The target is a YbjN domain-containing protein from Rothia.

Target sequence: MGFFDSALAPAAALQPLTAERLQQALTRLEVNCDEEGGNLIAQFEQGYFFFLLMGKGQLLNIRGTWRGSLPADKLPAASAFAESWNREMVLPKTYPTVFEQDSQQLVIMMAETNYPTGAGLTDEQLDELLSTGISAGLNVFEALNQNLGEA

Its binding site spans strands carrying M54, L59, K93 and Y115, neighbouring loops around V90 and G118, and a helical stretch from E124 to N139. The binder is a minibinder of 67 residues with four helices.

Starting binder sequence: MELFLSGSGSSDALKEFLKAIDYYYESSDDDDEFFEFISDPKFQELFQKLLDKNFGEFREFLFSRRR

Co-folded model of the target and the binder:
């Protein structure tokens, strides 16, 4: 009766991912979040993350934005960085975008992770997805600071 | 979708699954197209199975190089 009986014990059941559960998980991870425009946002020194829950919990999008920026003539270097990262690493999907401000174009870097969460998650699985997505984004941002963040 | 996954039971399948999501996210013309892809119950259930099977190694596999 040993192992299979233990595996059937009600330790954790799959539950739908809701906005409330998302906030509770970020609190468990000691991630300080504010709410902005109805979405959770977490600020770090290297960048910030929005947590977007779509389709009644069918998709969790962790959208990271690097806090630094580059001049527009560095777009080829930013693109090469992102291409290399996406080729070599599983997470996150990294890409540059060009933002115009006061007649200047700046390059900013995005780091996104998408999880199809519609079959439900245990709390432990949710915590791991969040921790991994945040850490993956921070790793990109730290690499950007070290390799591209200085003129 | 099964055509893009190597099979069950390995961390390579989870990595390939996540890369397929990124491909469809990048290539989709609008949110409706992406959500139709992501909303397939078999696709959703496959992620949960892959996550459960690889739970103890999740961070290591996803931060490691593609080997």
């Amino acid at each position: 009766m040993g192992f299979f009986d233990s595996a059937l014990a009600p330790a954790a059941a799959l539950q739908p991912l809701t906005a409330e559960r998302l906030q509770q998980a970020l609190t468990r991870l000691e991630v300080n979040c504010d709410e902005e425009g109805g979405n959770l946002i977490a600020q770090f020194e290297q960048g910030y993350f929005f947590f977007l829950l779509m389709g009644k919990g069918q998709l969790l999008n962790i959208r990271g934005t690097w806090r630094g920026s580059l001049p527009a003539d560095k777009l080829p270097a930013a693109s090469a960085f992102a291409e290399s990262w996406n080729r070599e690493m599983v997470l996150p999907k990294t890409y540059p975008t060009v933002f115009e401000q006061d007649s200047q174009q700046l390059v900013i870097m995005m780091a996104e992770t998408n999880y199809p969460t519609g079959a439900g998650l245990t709390d432990e699985q949710l915590d791991e997805l969040l921790s991994t997505g945040i850490s993956a984004g921070l790793n990109v941002f730290e690499a950007l600071n070290q390799n591209l963040g200085e003129a | 979708m099964e055509l893009f996954l190597s099979g069950s039971g390995s961390s390579d399948a989870l990595k390939e699954f996540l890369k397929a999501i990124d491909y469809y996210y990048e290539s989709s013309d609008d949110d409706d197209e992406f959500f139709e892809f992501i909303s397939d119950p078999k696709f959703q259930e496959l992620f949960q199975k892959l996550l459960d099977k690889n739970f103890g190694e999740f961070r290591e596999f996803l931060f490691s190089r593609r080997r």

All structures and binding effects here are computed, not measured. Each design adds binder mutations to the running best, which is initially the starting sequence.

## Design 1

How should F to W at position 58 with R to N at position 59 rank against the running best?

Prediction: Level with it, so neither is kept. In binder helix 4, W58 still lies against target E128 but loses L129 and T132. Binder N59 hydrogen-bonds to target T132, whereas arginine reaches S131 and S135.

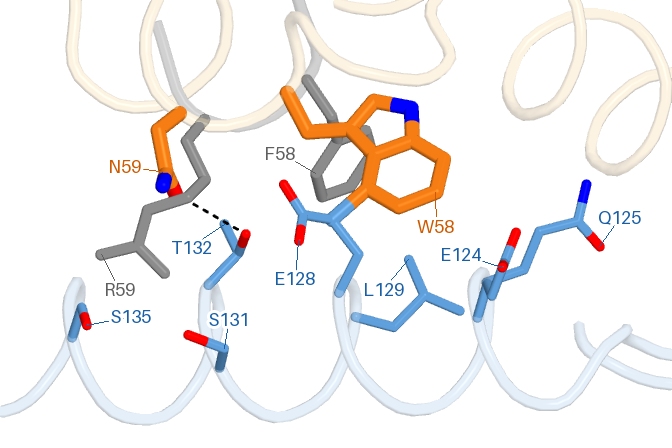
F to W at 58 and R to N at 59 near target E128, L129 and T132, with old side chains gray, new ones orange and target residues blue. Only one of the repeated predictions is pictured each time, with dashes for its possible hydrogen bonds; some don't hold up in repeat predictions, and the text doesn't count them.

## Design 2

True or false: with R to K at position 59 and R to Q at position 66, binding falls below that of the running best.

Prediction: False; it is about the same, and the running best stays. Binder K59 keeps the positive charge but only grazes target E128 and loses the hydrogen bonds to S131 and S135. Binder loop position 66 has no lasting contact either way.

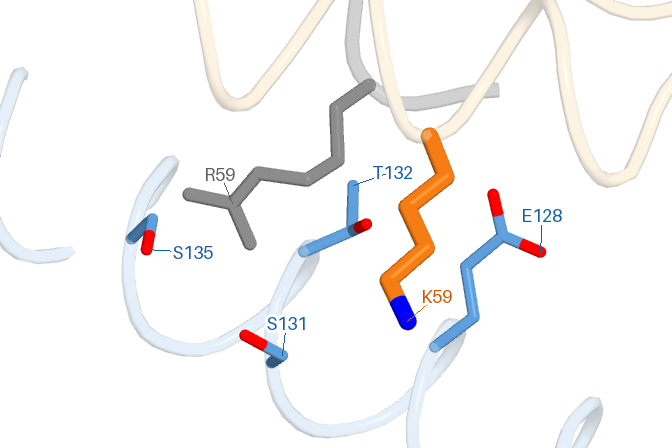
R to K at 59 beside target E128, S131 and S135.

## Design 3

Do Q to N at position 48 and R to K at position 59 bring about stronger binding?

Prediction: No, binding weakens, and both are dropped. In binder helix 3, N48 retains the hydrogen bond to the target G120 backbone but loses L14, A119 and Q125. Binder K59 still bonds to target S131. Asparagine's shorter reach is the likelier cause, since the previous design tolerates the lysine.

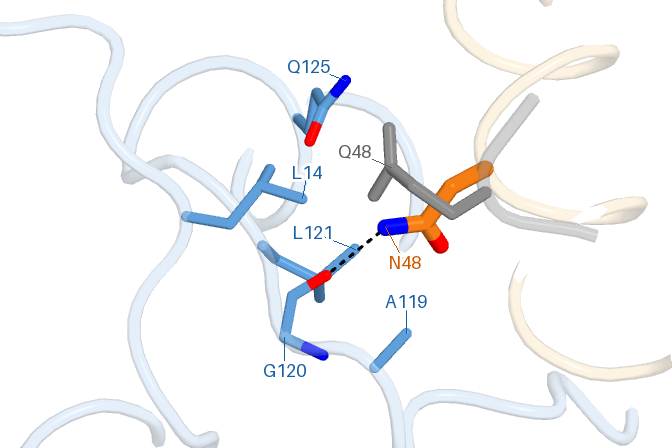
Q to N at 48 among target L14, A119, G120 and Q125.

## Design 4

Do D to Q at position 22 and Q to G at position 48 favour binding or disfavour it?

Prediction: They disfavour it and are discarded. In binder helix 1, Q22 rests on target K93 just as aspartate does. Binder G48, lacking a side chain, gives up all of glutamine's packing and hydrogen bonding, which probably explains the decline.

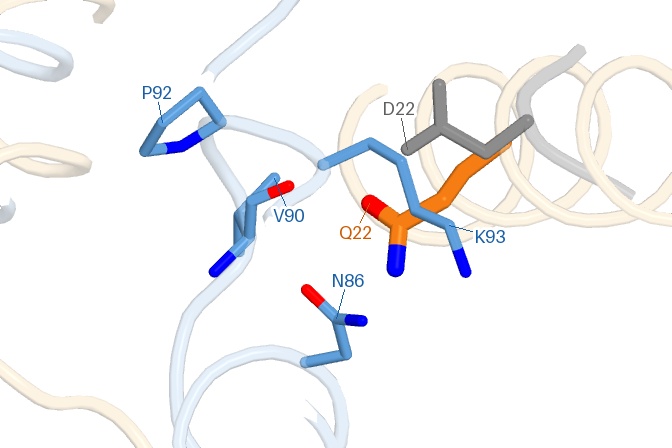
D to Q at 22 near target N86, V90 and K93.

## Design 5

Where does S to G at position 28 with F to V at position 43 rank against the running best?

Prediction: Above it, and both carry forward. Binder loop position 28 has no stable contact before or after, and the smaller V43 in helix 3 lets go of target P116. Elsewhere, the binder D22 backbone gains a hydrogen bond to target K93. Glycine may let the loop settle differently, but the contacts do not clearly explain the gain.

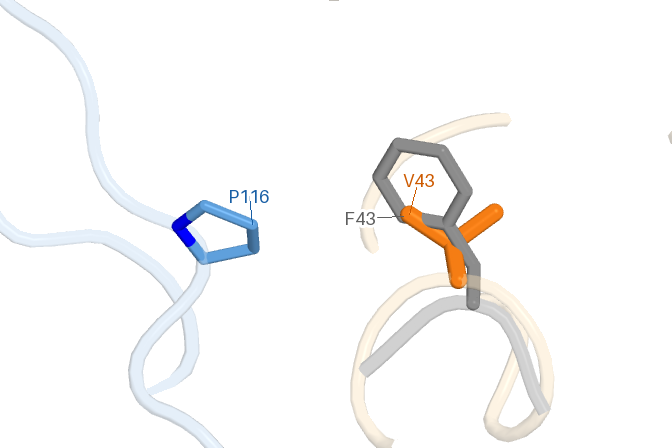
F to V at 43 beside target P116.

## Design 6

True or false: with L to F at position 18 and S to H at position 39, the binder binds less well than the running best.

Prediction: True, far less well, so neither is kept. In helix 1, binder F18 extends from target V90 to L91 and Y115, while H39 in binder helix 2 gains a hydrogen bond to target Q58. However, binder K19 loses its hold on target N86, M89 and V90. The bulky ring may displace its neighbour.

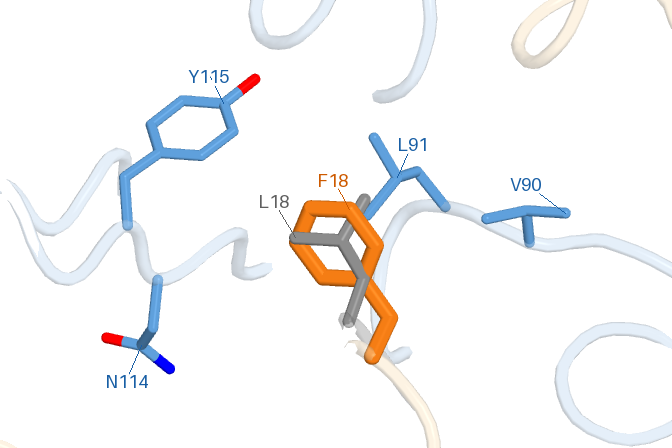
L to F at 18 among target V90, L91 and Y115.

## Design 7

Do D to Q at position 22 and R to K at position 59 strengthen binding?

Prediction: Yes, and this becomes the running best. Longer and uncharged, binder Q22 keeps target K93 and adds a hydrogen bond to the N86 backbone. Binder K59 leans on target E128, where arginine by now has no lasting contact. Both mutations appear in earlier, weaker designs, which again suggests that position 48 is the problem there.

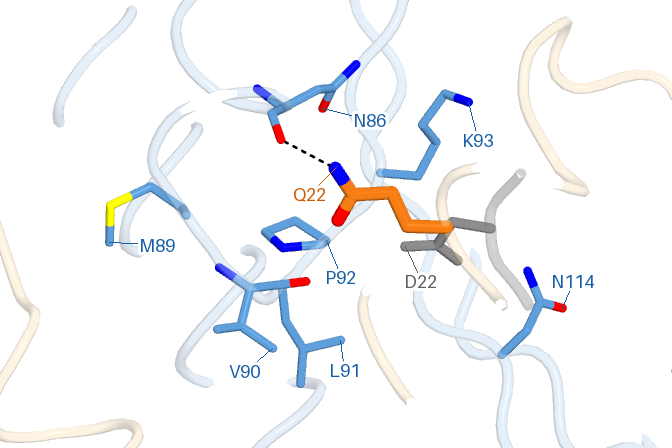
D to Q at 22 with target N86, K93 and N114.

## Design 8

Is binding favoured or disfavoured by L to Y at position 18, Q to M at position 22 and Y to W at position 25?

Prediction: Strongly disfavoured, and all are dropped. Binder Y18 gains a hydrogen bond to the target N114 backbone, but binder M22 loses those to target N86 and K93. In the binder loop, W25 packs without tyrosine's hydrogen bonds to target R63, K93 and E112. Added bulk seems a poor substitute for this polar network.

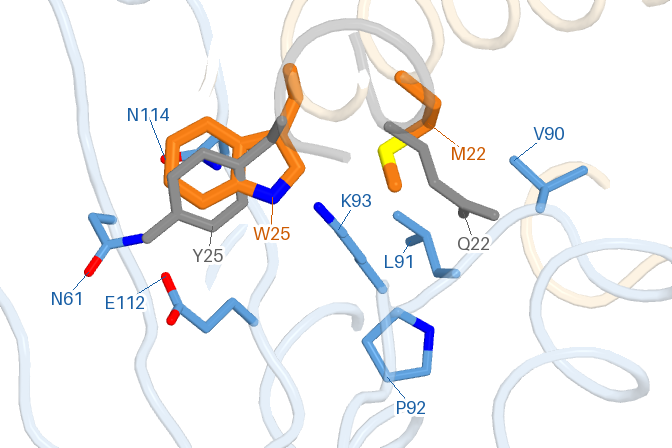
Y to W at 25 and Q to M at 22 near target K93, E112 and N114.

## Design 9

How should Q to M at position 44 with F to L at position 47 rank against the running best?

Prediction: Far below it, so neither is kept. In the running best, binder Q44 hydrogen-bonds to the target backbone at Q58, G118 and A119, and its helix 3 neighbour F47 covers target Y115, P116 and L129. The variant cannot be placed reliably. Methionine lacks the amide and leucine offers less surface, so either could be responsible.

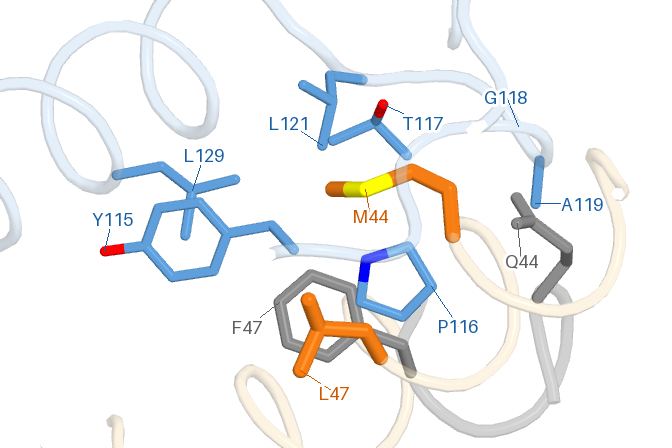
Q to M at 44 and F to L at 47, overlaid on the earlier pose near target Y115, P116 and G118.

## Design 10

True or false: F to K at position 55 and F to Q at position 58 leave binding weaker than that of the running best.

Prediction: True, and both are discarded. Binder loop residue K55 forms a salt bridge with target E124 but gives up the ring's packing along that helix. Binder Q58 keeps target E128 and loses L129 and T132. Despite its acidic residues, this target helix appears to prefer nonpolar cover.

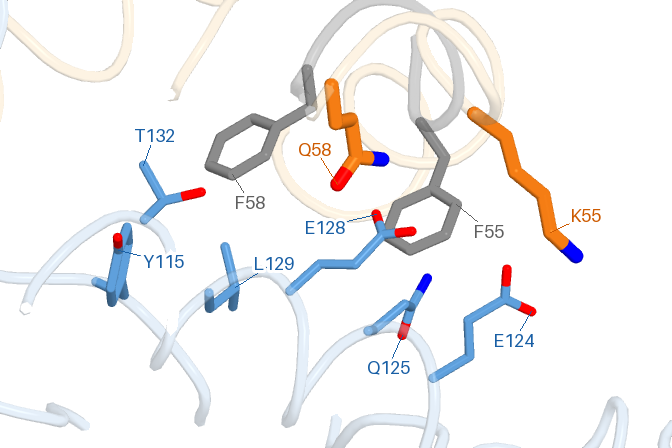
F to Q at 58 and F to K at 55 along target E124, E128 and L129.

## Design 11

Do L to F at position 18 and Q to F at position 44 bring about stronger binding?

Prediction: No, binding weakens greatly, and the running best stays. No dependable bound arrangement emerges. Phenylalanine cannot reproduce the hydrogen bonds from binder Q44 to the target backbone, and a ring at binder position 18 may crowd target V90 and Y115.

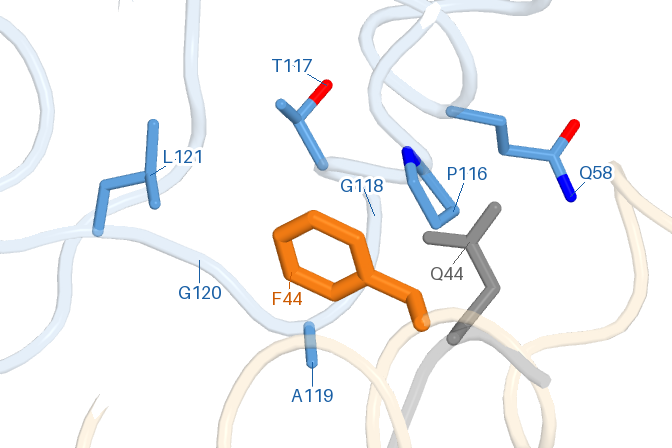
Q to F at 44, overlaid on the earlier pose near target Q58, G118 and A119.

## Design 12

Do Y to I at position 25 and F to L at position 55 favour binding or disfavour it?

Prediction: They disfavour it and are dropped. Binder I25 touches target N114 but loses the hydrogen bonds to R63, K93 and E112. Binder L55 meets target E124, Q125 and E128 as phenylalanine does, so suspicion falls mainly on the isoleucine.

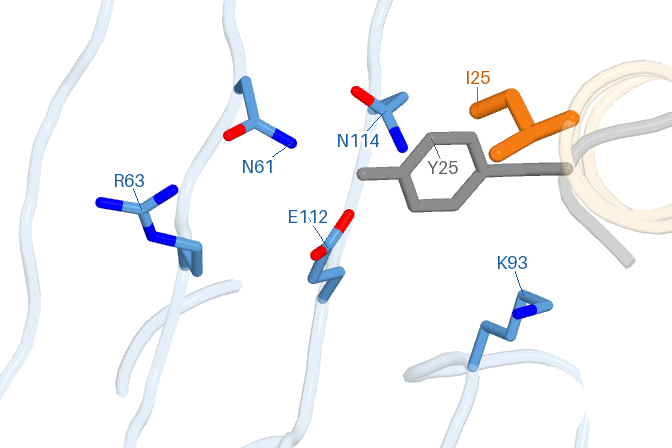
Y to I at 25 near target R63, K93, E112 and N114.

## Design 13

Where does K to I at position 19 with F to M at position 35 rank against the running best?

Prediction: About level, and neither is kept. Binder I19 stays on target V90 without lysine's hydrogen bonds to the N86, R87 and M89 backbone. In binder helix 2, M35 only brushes target M54, G55 and L59, where the ring sits firmly. The contacts leave unclear why these losses cost so little.

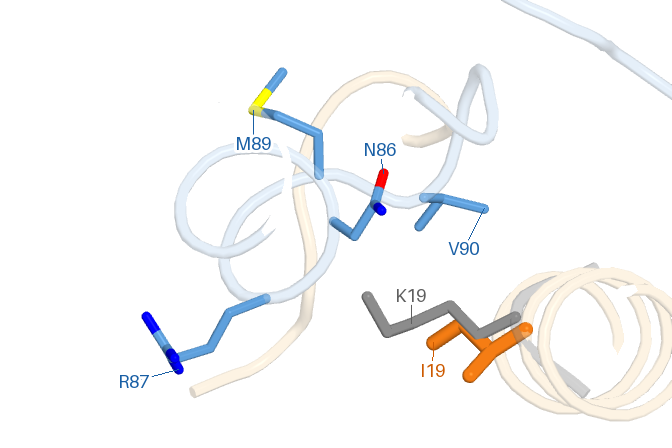
K to I at 19 beside target N86, R87, M89 and V90.

## Design 14

True or false: with Y to D at position 23, S to G at position 27 and F to L at position 63, binding no longer matches up to the running best.

Prediction: False; it improves, and all carry forward. Binder positions 23 and 27 still only skim the target, and L63 in helix 4 loses target S135. Binder D29, however, gains a salt bridge with target R63. A more flexible loop may permit this, though no mutation is tested alone.

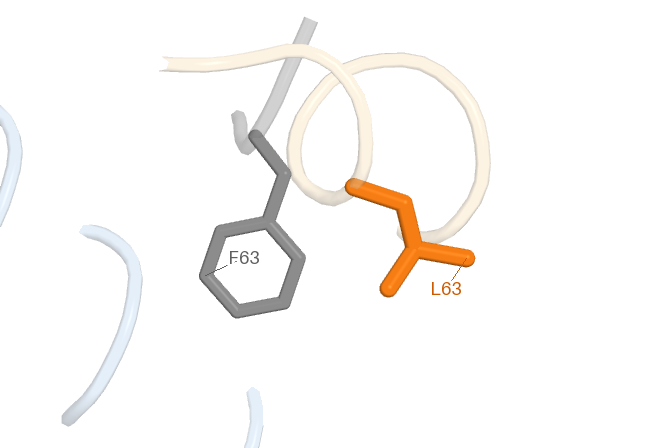
F to L at 63, with the old binder overlaid on the new pose and no target residue near enough to draw.

## Design 15

Do D to L at position 30 and F to L at position 55 strengthen binding?

Prediction: Yes, and both join the running best. Binder loop residue L30 settles on target M54, a nonpolar partner that aspartate leaves unused. Binder L55 preserves the contacts with target E124, Q125 and E128. Binder Q22 and Y25 also gain hydrogen bonds to target V90 and N114, respectively. The added hydrophobic contact plausibly helps, but its share is not isolated.

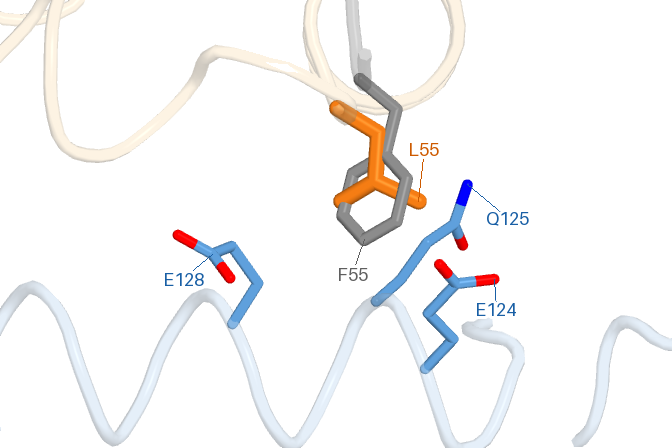
F to L at 55 against target E124, Q125 and E128.

## Design 16

Is binding favoured or disfavoured by Q to H at position 48 and R to V at position 66?

Prediction: Disfavoured, so neither is kept. Binder H48 still touches target L14 and A119 but no longer hydrogen-bonds to G120 or Q125. Binder V66 keeps a backbone bond with target E88 while losing V90. Histidine seems to fill glutamine's space without matching its bonding geometry.

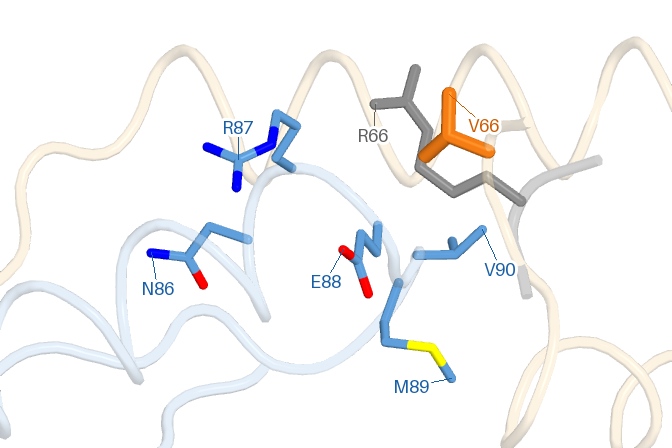
R to V at 66 near target E88, M89 and V90.

## Design 17

How should L to M at position 18 with R to P at position 65 rank against the running best?

Prediction: Level with it, so the running best stays. Flexible binder M18 lies against target Y115, apparently fitting more easily than the rings tried there. Near the binder's end, P65 trades a salt bridge with target E88 for packing against M89.

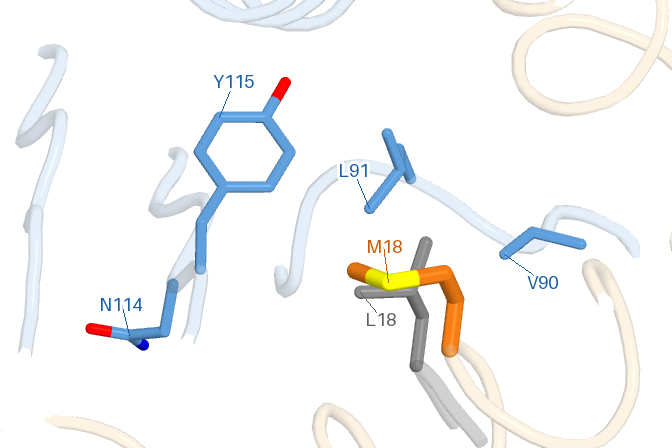
L to M at 18 among target V90, N114 and Y115.

## Design 18

True or false: Q to Y at position 22, Y to K at position 25 and Q to N at position 48 weaken binding.

Prediction: True, by a wide margin, and all are dropped. Binder Y22 loses the hydrogen bonds to target V90 and K93. Binder K25 turns to the target backbone at N86, M89 and V90, while binder Y24 takes over target E112, suggesting a shifted segment. Binder N48 again falls short of target Q125.

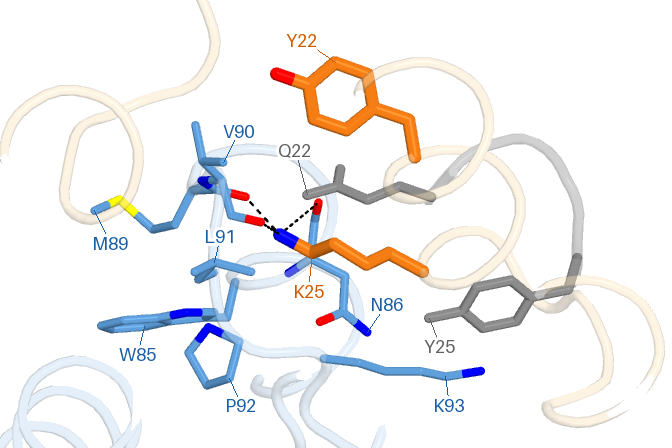
Y to K at 25 and Q to Y at 22 near target N86, V90 and K93, with the old binder overlaid on the new pose.

## Design 19

Do Y to D at position 25 and R to P at position 65 bring about stronger binding?

Prediction: No; binding roughly matches the running best, which stays. Binder D25 sits near the like charge of target E112 yet keeps the hydrogen bonds to K93 and N114, perhaps explaining why it is tolerated. Binder P65 again exchanges target E88 for M89.

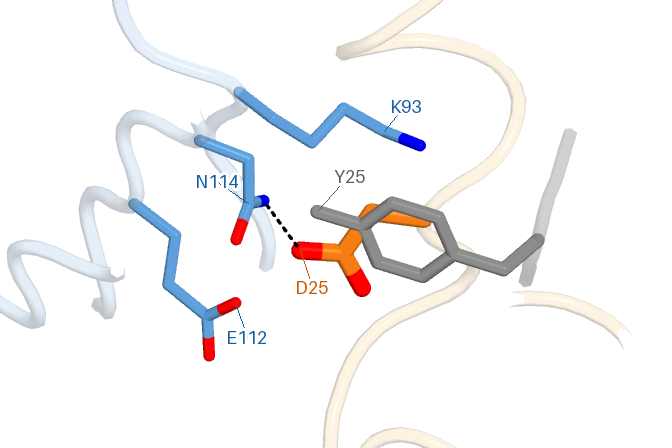
Y to D at 25 beside target K93, E112 and N114.

## What the target wants

The overall best is design 15, predicted to bind far better than the start, with a confidently modelled interface. It carries Q22, D23, G27, G28, L30, V43, L55, K59 and L63.

Final binder sequence: MELFLSGSGSSDALKEFLKAIQDYYEGGDLDDEFFEFISDPKVQELFQKLLDKNLGEFKEFLLSRRR

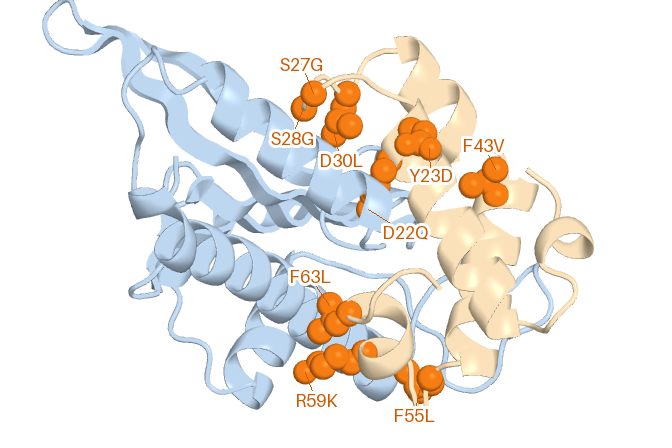
The final complex, with the target pale blue, the binder pale orange and side chains that differ from the start as orange spheres.

The predictions favour an anchor in binder helix 3: glutamines at 44 and 48 bonding to the target loop from G118 to G120, and F47 over target Y115, P116 and L129. Around it they favour nonpolar side chains at binder 55 and 58 against the target helix, and at binder 30 against target M54. Near target K93 and N114, they favour hydrogen-bonding residues at binder 22 and 25, followed by a glycine-containing loop. Binder positions 59 and 65 appear more permissive.

They argue against aromatic rings at binder 18, replacing Q44 or Q48, bulky nonpolar replacements at 22 and 25, and making 55 and 58 polar together. Because the mutations come in combinations, each of these preferences remains an inference.